Scientist: The target is a GmrSD restriction endonuclease N-terminal domain-containing protein from a termite gut metagenome, possibly just one domain of it.

Target sequence: MKTFNITAIKPNLPFKIAHQNVTFPSVRMFLSSEYNYQIDYDIYLETYGINLQRDFVWSEFQKQQFVLSILKGINIPQVAAVIYSPDDKTDVYMIVDGKQRFSALFDFVANKFPISCENELFYFDELPTDVKNFLLRFEFQGQAAYSYPDKKISDAGLIQWFRLLNFAGTEQEKEHIELLKSKLQ

Starting minibinder, 65 residues: VEDLENFLQFFQFAIQLFKQFKNNSEDEEEIKYFGRKIRRAKRDYRKTRKRYRKAVAEEREEEEQ

This is the structural model for those sequences.
Amino acid sequence: MKTFNITAIKPNLPFKIAHQNVTFPSVRMFLSSEYNYQIDYDIYLETYGINLQRDFVWSEFQKQQFVLSILKGINIPQVAAVIYSPDDKTDVYMIVDGKQRFSALFDFVANKFPISCENELFYFDELPTDVKNFLLRFEFQGQAAYSYPDKKISDAGLIQWFRLLNFAGTEQEKEHIELLKSKLQ
Amino acid sequence: VEDLENFLQFFQFAIQLFKQFKNNSEDEEEIKYFGRKIRRAKRDYRKTRKRYRKAVAEEREEEEQ
Repeated sequence: MKTFNITAIKPNLPFKIAHQNVTFPSVRMFLSSEYNYQIDYDIYLETYGINLQRDFVWSEFQKQQFVLSILKGINIPQVAAVIYSPDDKTDVYMIVDGKQRFSALFDFVANKFPISCENELFYFDELPTDVKNFLLRFEFQGQAAYSYPDKKISDAGLIQWFRLLNFAGTEQEKEHIELLKSKLQ
Repeated sequence: VEDLENFLQFFQFAIQLFKQFKNNSEDEEEIKYFGRKIRRAKRDYRKTRKRYRKAVAEEREEEEQ
């Protein structure tokens, strides 16, 4: 008789992931000095001498389309982060998945590129106040894991989680995933 | 006002999330860590609630004039 064992299917990660979707700080909260929320886009794996995510960057067009999708109210794919607290006042959101989505939105809010509306280009500061506030209130949703001093999430654990999240990635991502896999043995 | 409401909701969710981690843990250091996170989030919630109440009161005064 076959017995289905759900424990054999569940990921065997050496750390806990919150079992509910986590709301991340809003753009305004990340930009505020009051709350001390920081974003780390480039997780460097000291153990292996390599970045967790490949240094692939969206084109300006891809960034523009992402910002427009937020304004259109289209459902935004979940992100994933490890939250690390270097002290009692600071939280660092180490982006495991969704680096380009985070950077596109924050770059736009920083006036680094414009979006198009009716064949006109608009930088963030040129938008009506209610549109600017809508973007500043935006909150990514996704998975979170916590890394604390006595039980830090290891570089190997980060690779294991990243591979699960990026199972069907692009060809460029697949090559990087294979490199990361070789580091684990 | 609307921003402050969103901040209050964020802290409420954060507190509940941290309580789940703390209550489901047998690791003394994990329990202490999330205990600190809860206290910080509660403090930030109360500070934000005070600002929210002030902003609502000011908005009512403007509407009455």

What is the site like?

Colleague: It is mostly loops, with some strand and helix. The target offers hydrophobic surface around Phe24, Pro25, Met29, Tyr35 and Tyr146, positive charges at Lys16, Arg28, Arg137 and Lys151, and acids at Glu34, Asp88, Asp91 and Asp150. Two binder helices lie against it. All structures and changes in binding here are computed, with no measurement to confirm them.

Scientist: Each design is compared with the reference, the best so far. What does arginine in place of the binder's Asp44, in helix 2, do?

Colleague: Predicted affinity is higher. Aspartate only grazes the target's Tyr35, whereas arginine lies against it and hydrogen-bonds to its backbone and to Tyr37. The extra reach probably helps. Meanwhile, the binder's Arg40 trades backbone bonds to the target's Tyr35 and Lys89 for one to Asp88. This design becomes the reference.

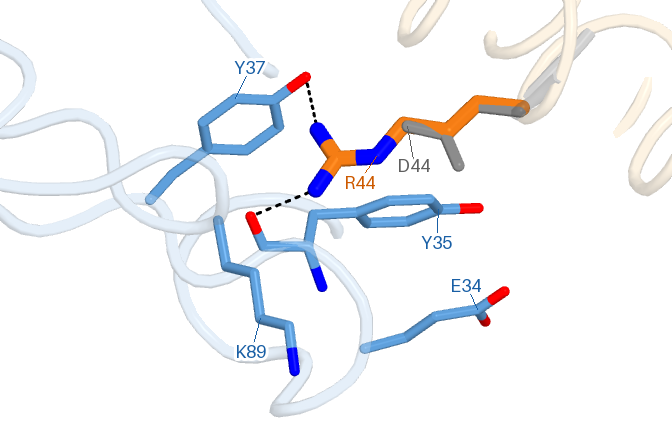
Arginine in place of Asp44 near Tyr35 and Tyr37, with the old side chain gray, the new one orange and target residues blue. Only one of the repeated predictions is pictured each time, with dashes for its possible hydrogen bonds; the description keeps to bonds found in a majority of the models.

Scientist: And isoleucine in place of Tyr33, in the same helix?

Colleague: That ranks far worse. Tyrosine hydrogen-bonds to the target's Ser85 and rests against Tyr148 and Asp150; with isoleucine, the binder cannot be placed reliably. A short, branched side chain may be a poor substitute for a flat ring here.

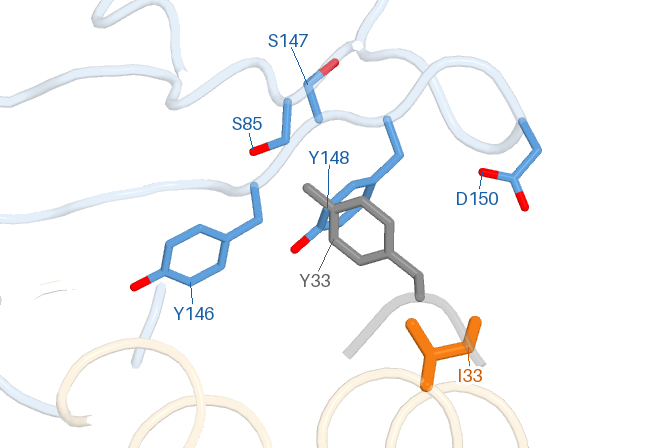
Isoleucine in place of Tyr33, with the target's Ser85, Tyr148 and Asp150.

Scientist: What about valine in place of Asp27, in the loop between the helices?

Colleague: The calculation strongly disfavors it and finds no dependable pose. Aspartate only brushes the target's Tyr148, so contacts don't explain this. The exposed loop may prefer a polar residue.

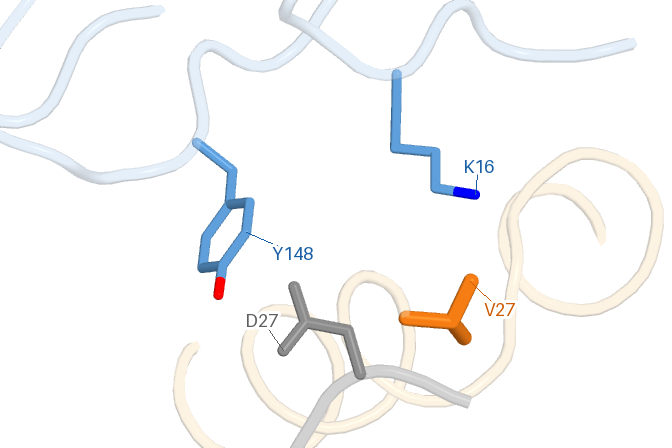
Valine in place of Asp27, laid onto the earlier pose, with the target's Lys16 and Tyr148.

Scientist: Suppose we combine aspartate in place of Phe7, leucine in place of Phe18 and glutamate in place of Phe21, all in helix 1, with histidine in place of Tyr33.

Colleague: That is expected to be a stronger binder. Asp7 gives up phenylalanine's contact with the target's Tyr35, but keeps Met29 and forms a salt bridge with Arg28. Leu18 still meets the target's Tyr146, while Glu21 leaves that ring and hydrogen-bonds to His19. His33 keeps a ring against the target's Tyr148 without the Ser85 bond, so that bond seems dispensable. No single replacement can take the credit. All four join Arg44 in the new reference.

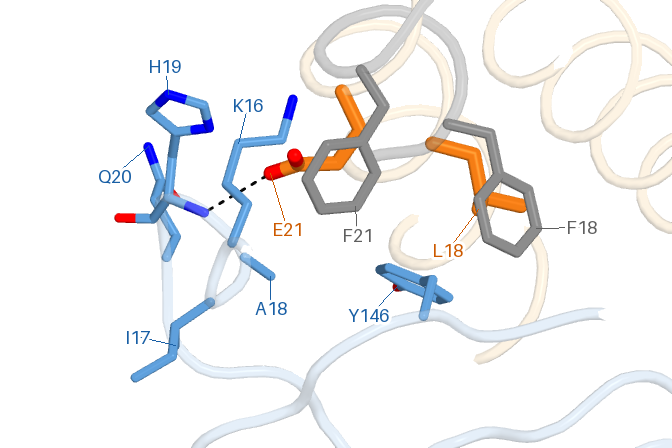
Glutamate in place of Phe21 and leucine in place of Phe18, with the target's Ala18, His19 and Tyr146.

Scientist: How about glutamate in place of Asn6, serine in place of Phe11, glycine in place of Asp27 and leucine in place of Arg51?

Colleague: Predicted affinity is much lower. Glu6 settles against the target's Arg137, but Ser11 loses phenylalanine's packing with Met29 and Tyr35. Gly27 and Leu51 give up the reference's salt bridges to the target's Lys151 and Glu34, respectively. Any of these losses could contribute.

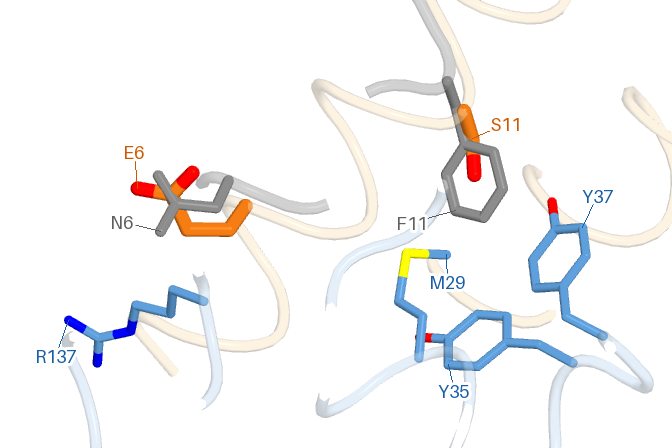
Serine in place of Phe11 and glutamate in place of Asn6, with the target's Met29, Tyr35 and Arg137.

Scientist: What happens with asparagine in place of Glu21?

Colleague: It ranks about the same, so the reference stays. Asparagine drops the hydrogen bonds to the target's His19, keeps Ala18 and picks up Tyr146. Salt bridges to the target's Lys16 and Lys151 also lapse, perhaps offset by new packing elsewhere.

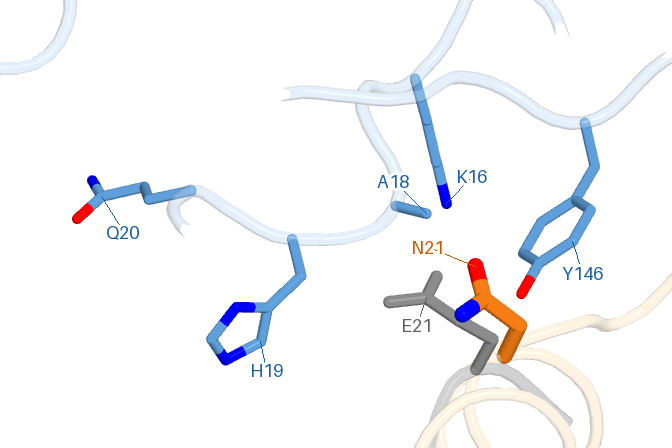
Asparagine in place of Glu21, with the target's Ala18, His19 and Tyr146.

Scientist: Consider tryptophan in place of Glu2, tyrosine in place of Phe10, alanine in place of Glu29 and lysine in place of Glu30.

Colleague: This design is heavily disfavored by the calculation. The binder shifts, and none of the new side chains holds a lasting contact. Glu2's salt bridge to the target's Arg137 goes, as does Phe10's packing across Thr23, Phe24, Pro25 and Met29. Lys30 puts a positive charge where glutamate pairs with the target's Lys16 and Lys151, plausibly causing repulsion.

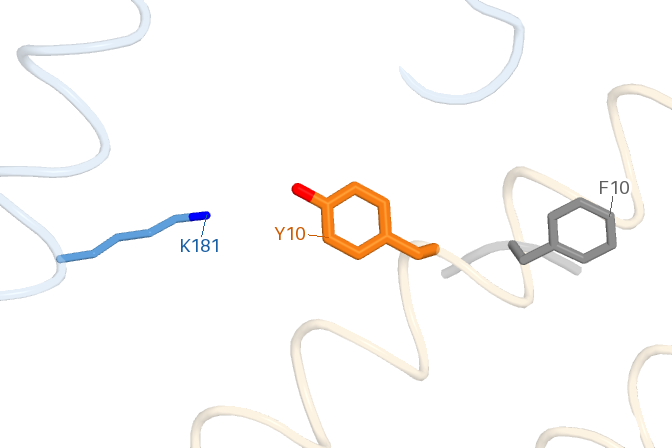
Tyrosine in place of Phe10, with the old binder laid onto the new pose and the target's Lys181 drawn.

Scientist: And glutamate in place of Asp27?

Colleague: Predicted affinity is essentially unchanged, although the salt bridge to the target's Lys151 disappears. Given the valine result, a polar or acidic loop residue may matter more than that particular pairing.

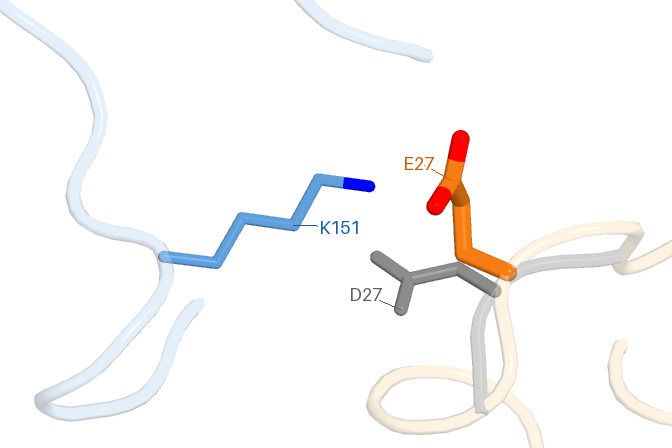
Glutamate in place of Asp27, with the target's Lys151.

Scientist: Take arginine in place of Asp3, phenylalanine in place of Gln20, aspartate in place of Glu21 and phenylalanine in place of Glu30.

Colleague: We expect a far weaker binder, with no trustworthy pose. In the reference, Asp3 pairs with the target's Arg28 and Arg137, which would probably repel arginine. The binder's Gln20 hydrogen-bonds to the target's own Gln20, and Glu30 pairs with its lysines. Phenylalanine can do neither job, though the replacements' effects can't be separated.

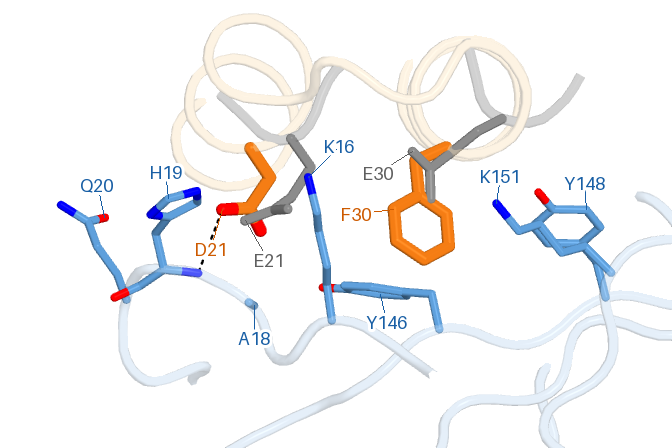
Aspartate in place of Glu21 and phenylalanine in place of Glu30, with the target's Lys16, His19 and Lys151.

Scientist: What does glutamine in place of Glu29 do?

Colleague: The calculation shows no real preference. Glutamine removes a negative charge close to the target's Asp150 and only skims that residue and Tyr148. Any relief may be cancelled by the binder's Glu30 losing its salt bridge to the target's Lys16.

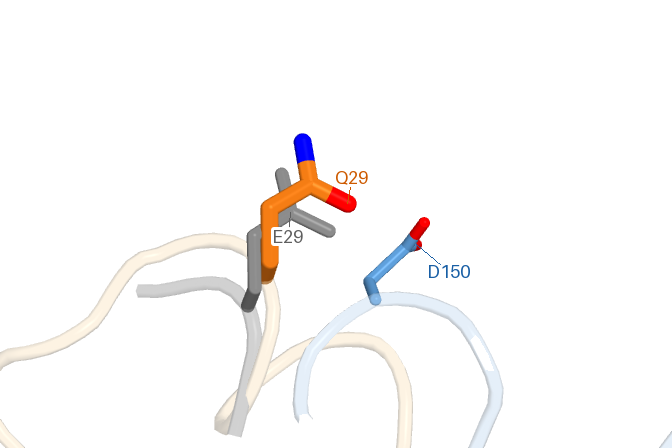
Glutamine in place of Glu29, with the target's Asp150.

Scientist: And leucine in place of Glu21?

Colleague: It ranks level with the reference. Like asparagine, leucine sits against the target's Ala18 and Tyr146 instead of bonding to His19. This position apparently accepts either hydrogen bonding or packing.

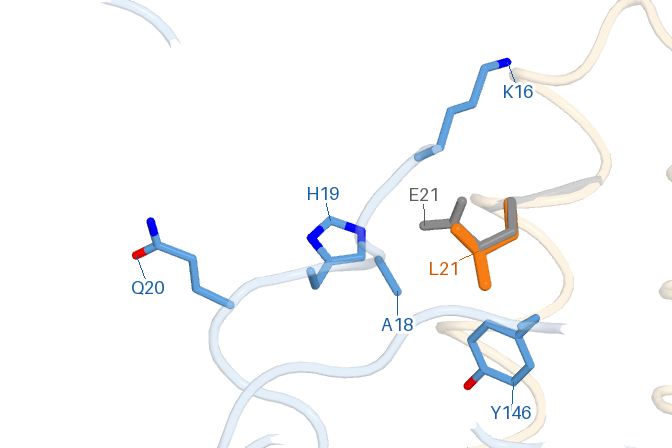
Leucine in place of Glu21, with the target's Ala18, His19 and Tyr146.

Scientist: How do histidine in place of Asn6, leucine in place of Gln20, glutamine in place of Glu30 and leucine in place of Lys47 fare together?

Colleague: Predicted affinity is lower. His6 gains packing with the target's Arg137, but Leu20 loses the hydrogen bond to the target's Gln20. Gln30 forfeits salt bridges to the target's Lys16 and Lys151, and Leu47 the one to Glu34. The added packing seems not to repay the lost polar contacts.

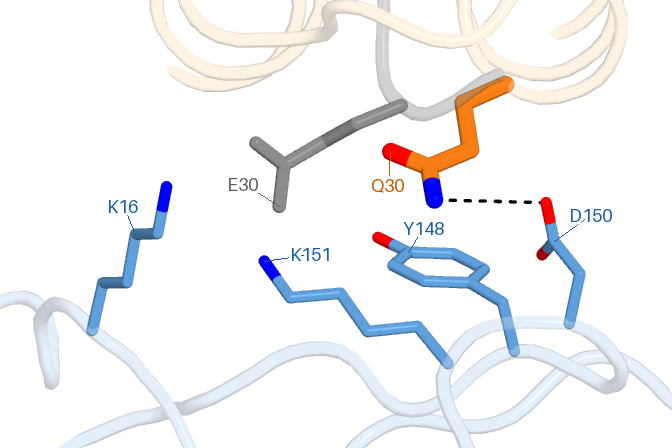
Glutamine in place of Glu30, with the target's Lys16, Tyr148 and Lys151.

Scientist: What about isoleucine in place of Asp7?

Colleague: It ranks much worse. Isoleucine still touches the target's Met29 but cannot form the salt bridge to Arg28, and farther along, the binder's Glu21 lets go of the target's His19. As a lone replacement, it suggests that the acid matters in this reference.

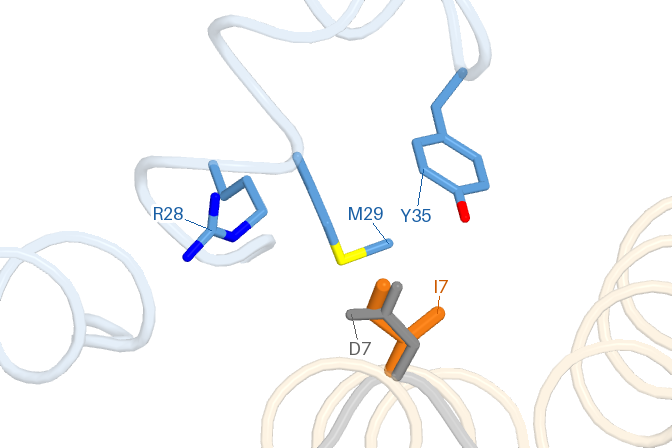
Isoleucine in place of Asp7, with the target's Arg28 and Met29.

Scientist: Now take asparagine in place of Glu2, tryptophan in place of Phe10, leucine in place of Phe34 and leucine in place of Arg51.

Colleague: Predicted affinity falls sharply, and the binder's placement becomes uncertain. The charges that pair with the target's Arg137 and Glu34 are gone, as is the ring against its Tyr146. Tryptophan may also be too bulky for Phe10's patch, but nothing isolates that.

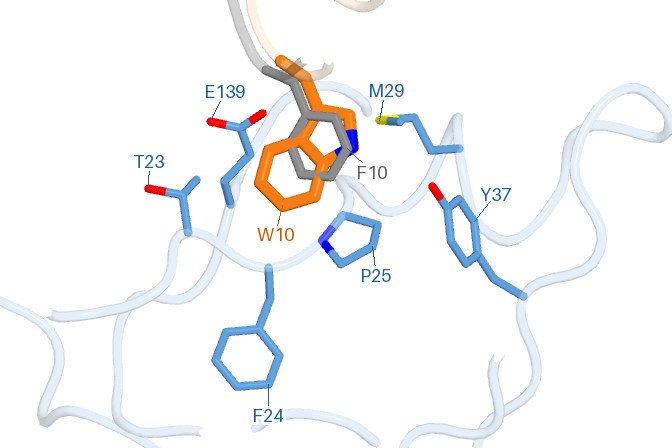
Tryptophan in place of Phe10, with the target's Thr23, Phe24, Pro25 and Met29.

Scientist: And asparagine in place of Phe10, alanine in place of Phe11, phenylalanine in place of Leu18 and proline in place of Arg40?

Colleague: The calculation disfavors that by a wide margin and yields no convincing pose. Both rings covering the target's Met29 are removed. Proline cannot reproduce arginine's bonds to the target's Asp88 and Asp91, and may kink helix 2. Phe18 is a less likely cause, since earlier references carry it.

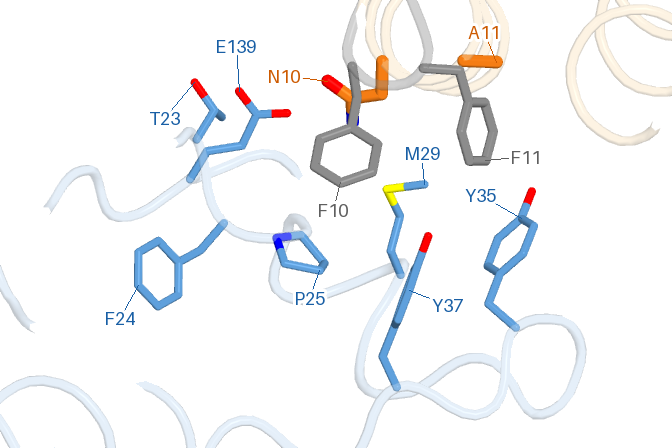
Asparagine in place of Phe10 and alanine in place of Phe11, laid onto the earlier pose, with the target's Pro25, Met29 and Tyr35.

Scientist: What about proline in place of Glu21, tyrosine in place of Ser25, phenylalanine in place of Glu29 and methionine in place of Phe34?

Colleague: A much weaker binder is expected. Phe29 gains packing with the target's Asp150 and Lys151, and Met34 reaches Tyr148 as well as Tyr146. However, Pro21 loses the target's Ala18 and His19, and Tyr25, in the loop, finds no stable partner. Since position 21 tolerates asparagine and leucine, proline may be distorting helix 1, though the group leaves that open.

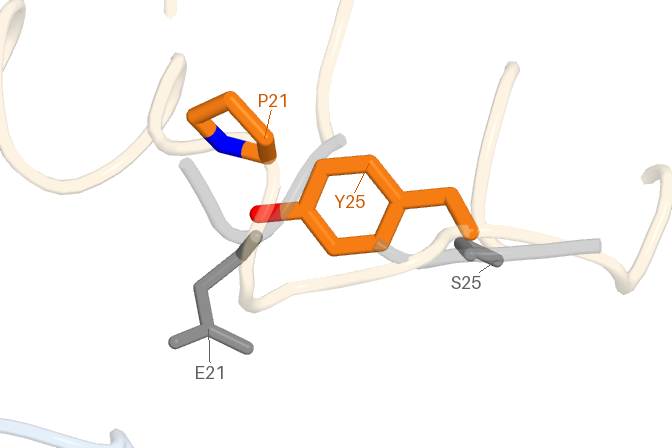
Proline in place of Glu21 and tyrosine in place of Ser25, with the old binder laid onto the new pose and no target residue near enough to draw.

Scientist: Which design is best overall?

Colleague: The one carrying Asp7, Leu18, Glu21, His33 and Arg44. Its predicted affinity is far higher than the starting design's, and its interface is modelled with confidence.

Final sequence: VEDLENDLQFFQFAIQLLKQEKNNSEDEEEIKHFGRKIRRAKRRYRKTRKRYRKAVAEEREEEEQ

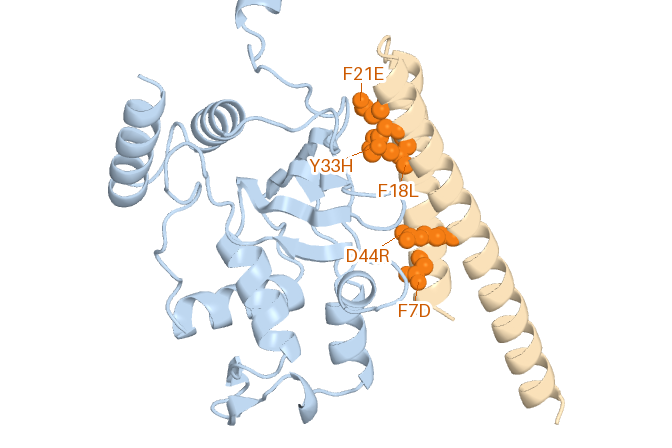
The final complex, target pale blue and binder pale orange, with side chains that differ from the start as orange spheres.

Scientist: So what does this target want from a binder?

Colleague: The predictions favor hydrophobic packing bordered by matched charges. Phe10 and Phe11 cover the patch around the target's Met29, while Leu18 and Phe34 meet its Tyr146. Acids at binder positions 2, 3 and 7 face the target's Arg28 and Arg137, and Glu30 faces its Lys16 and Lys151. Along helix 2, Arg36, Lys37 and Arg40 pair with the target's Asp88 and Asp91, and Lys47 and Arg51 with its Glu34.

Single replacements give the clearest support, pointing to arginine at binder position 44, aspartate at 7, an acid at 27 and probably a ring at 33. Positions 21 and 29 allow some variety. The predictions argue against isoleucine at 7 or 33 and valine at 27. Less certainly, because these come in groups, they argue against replacing Phe10 or Phe11, removing or reversing paired charges, and putting proline in either helix.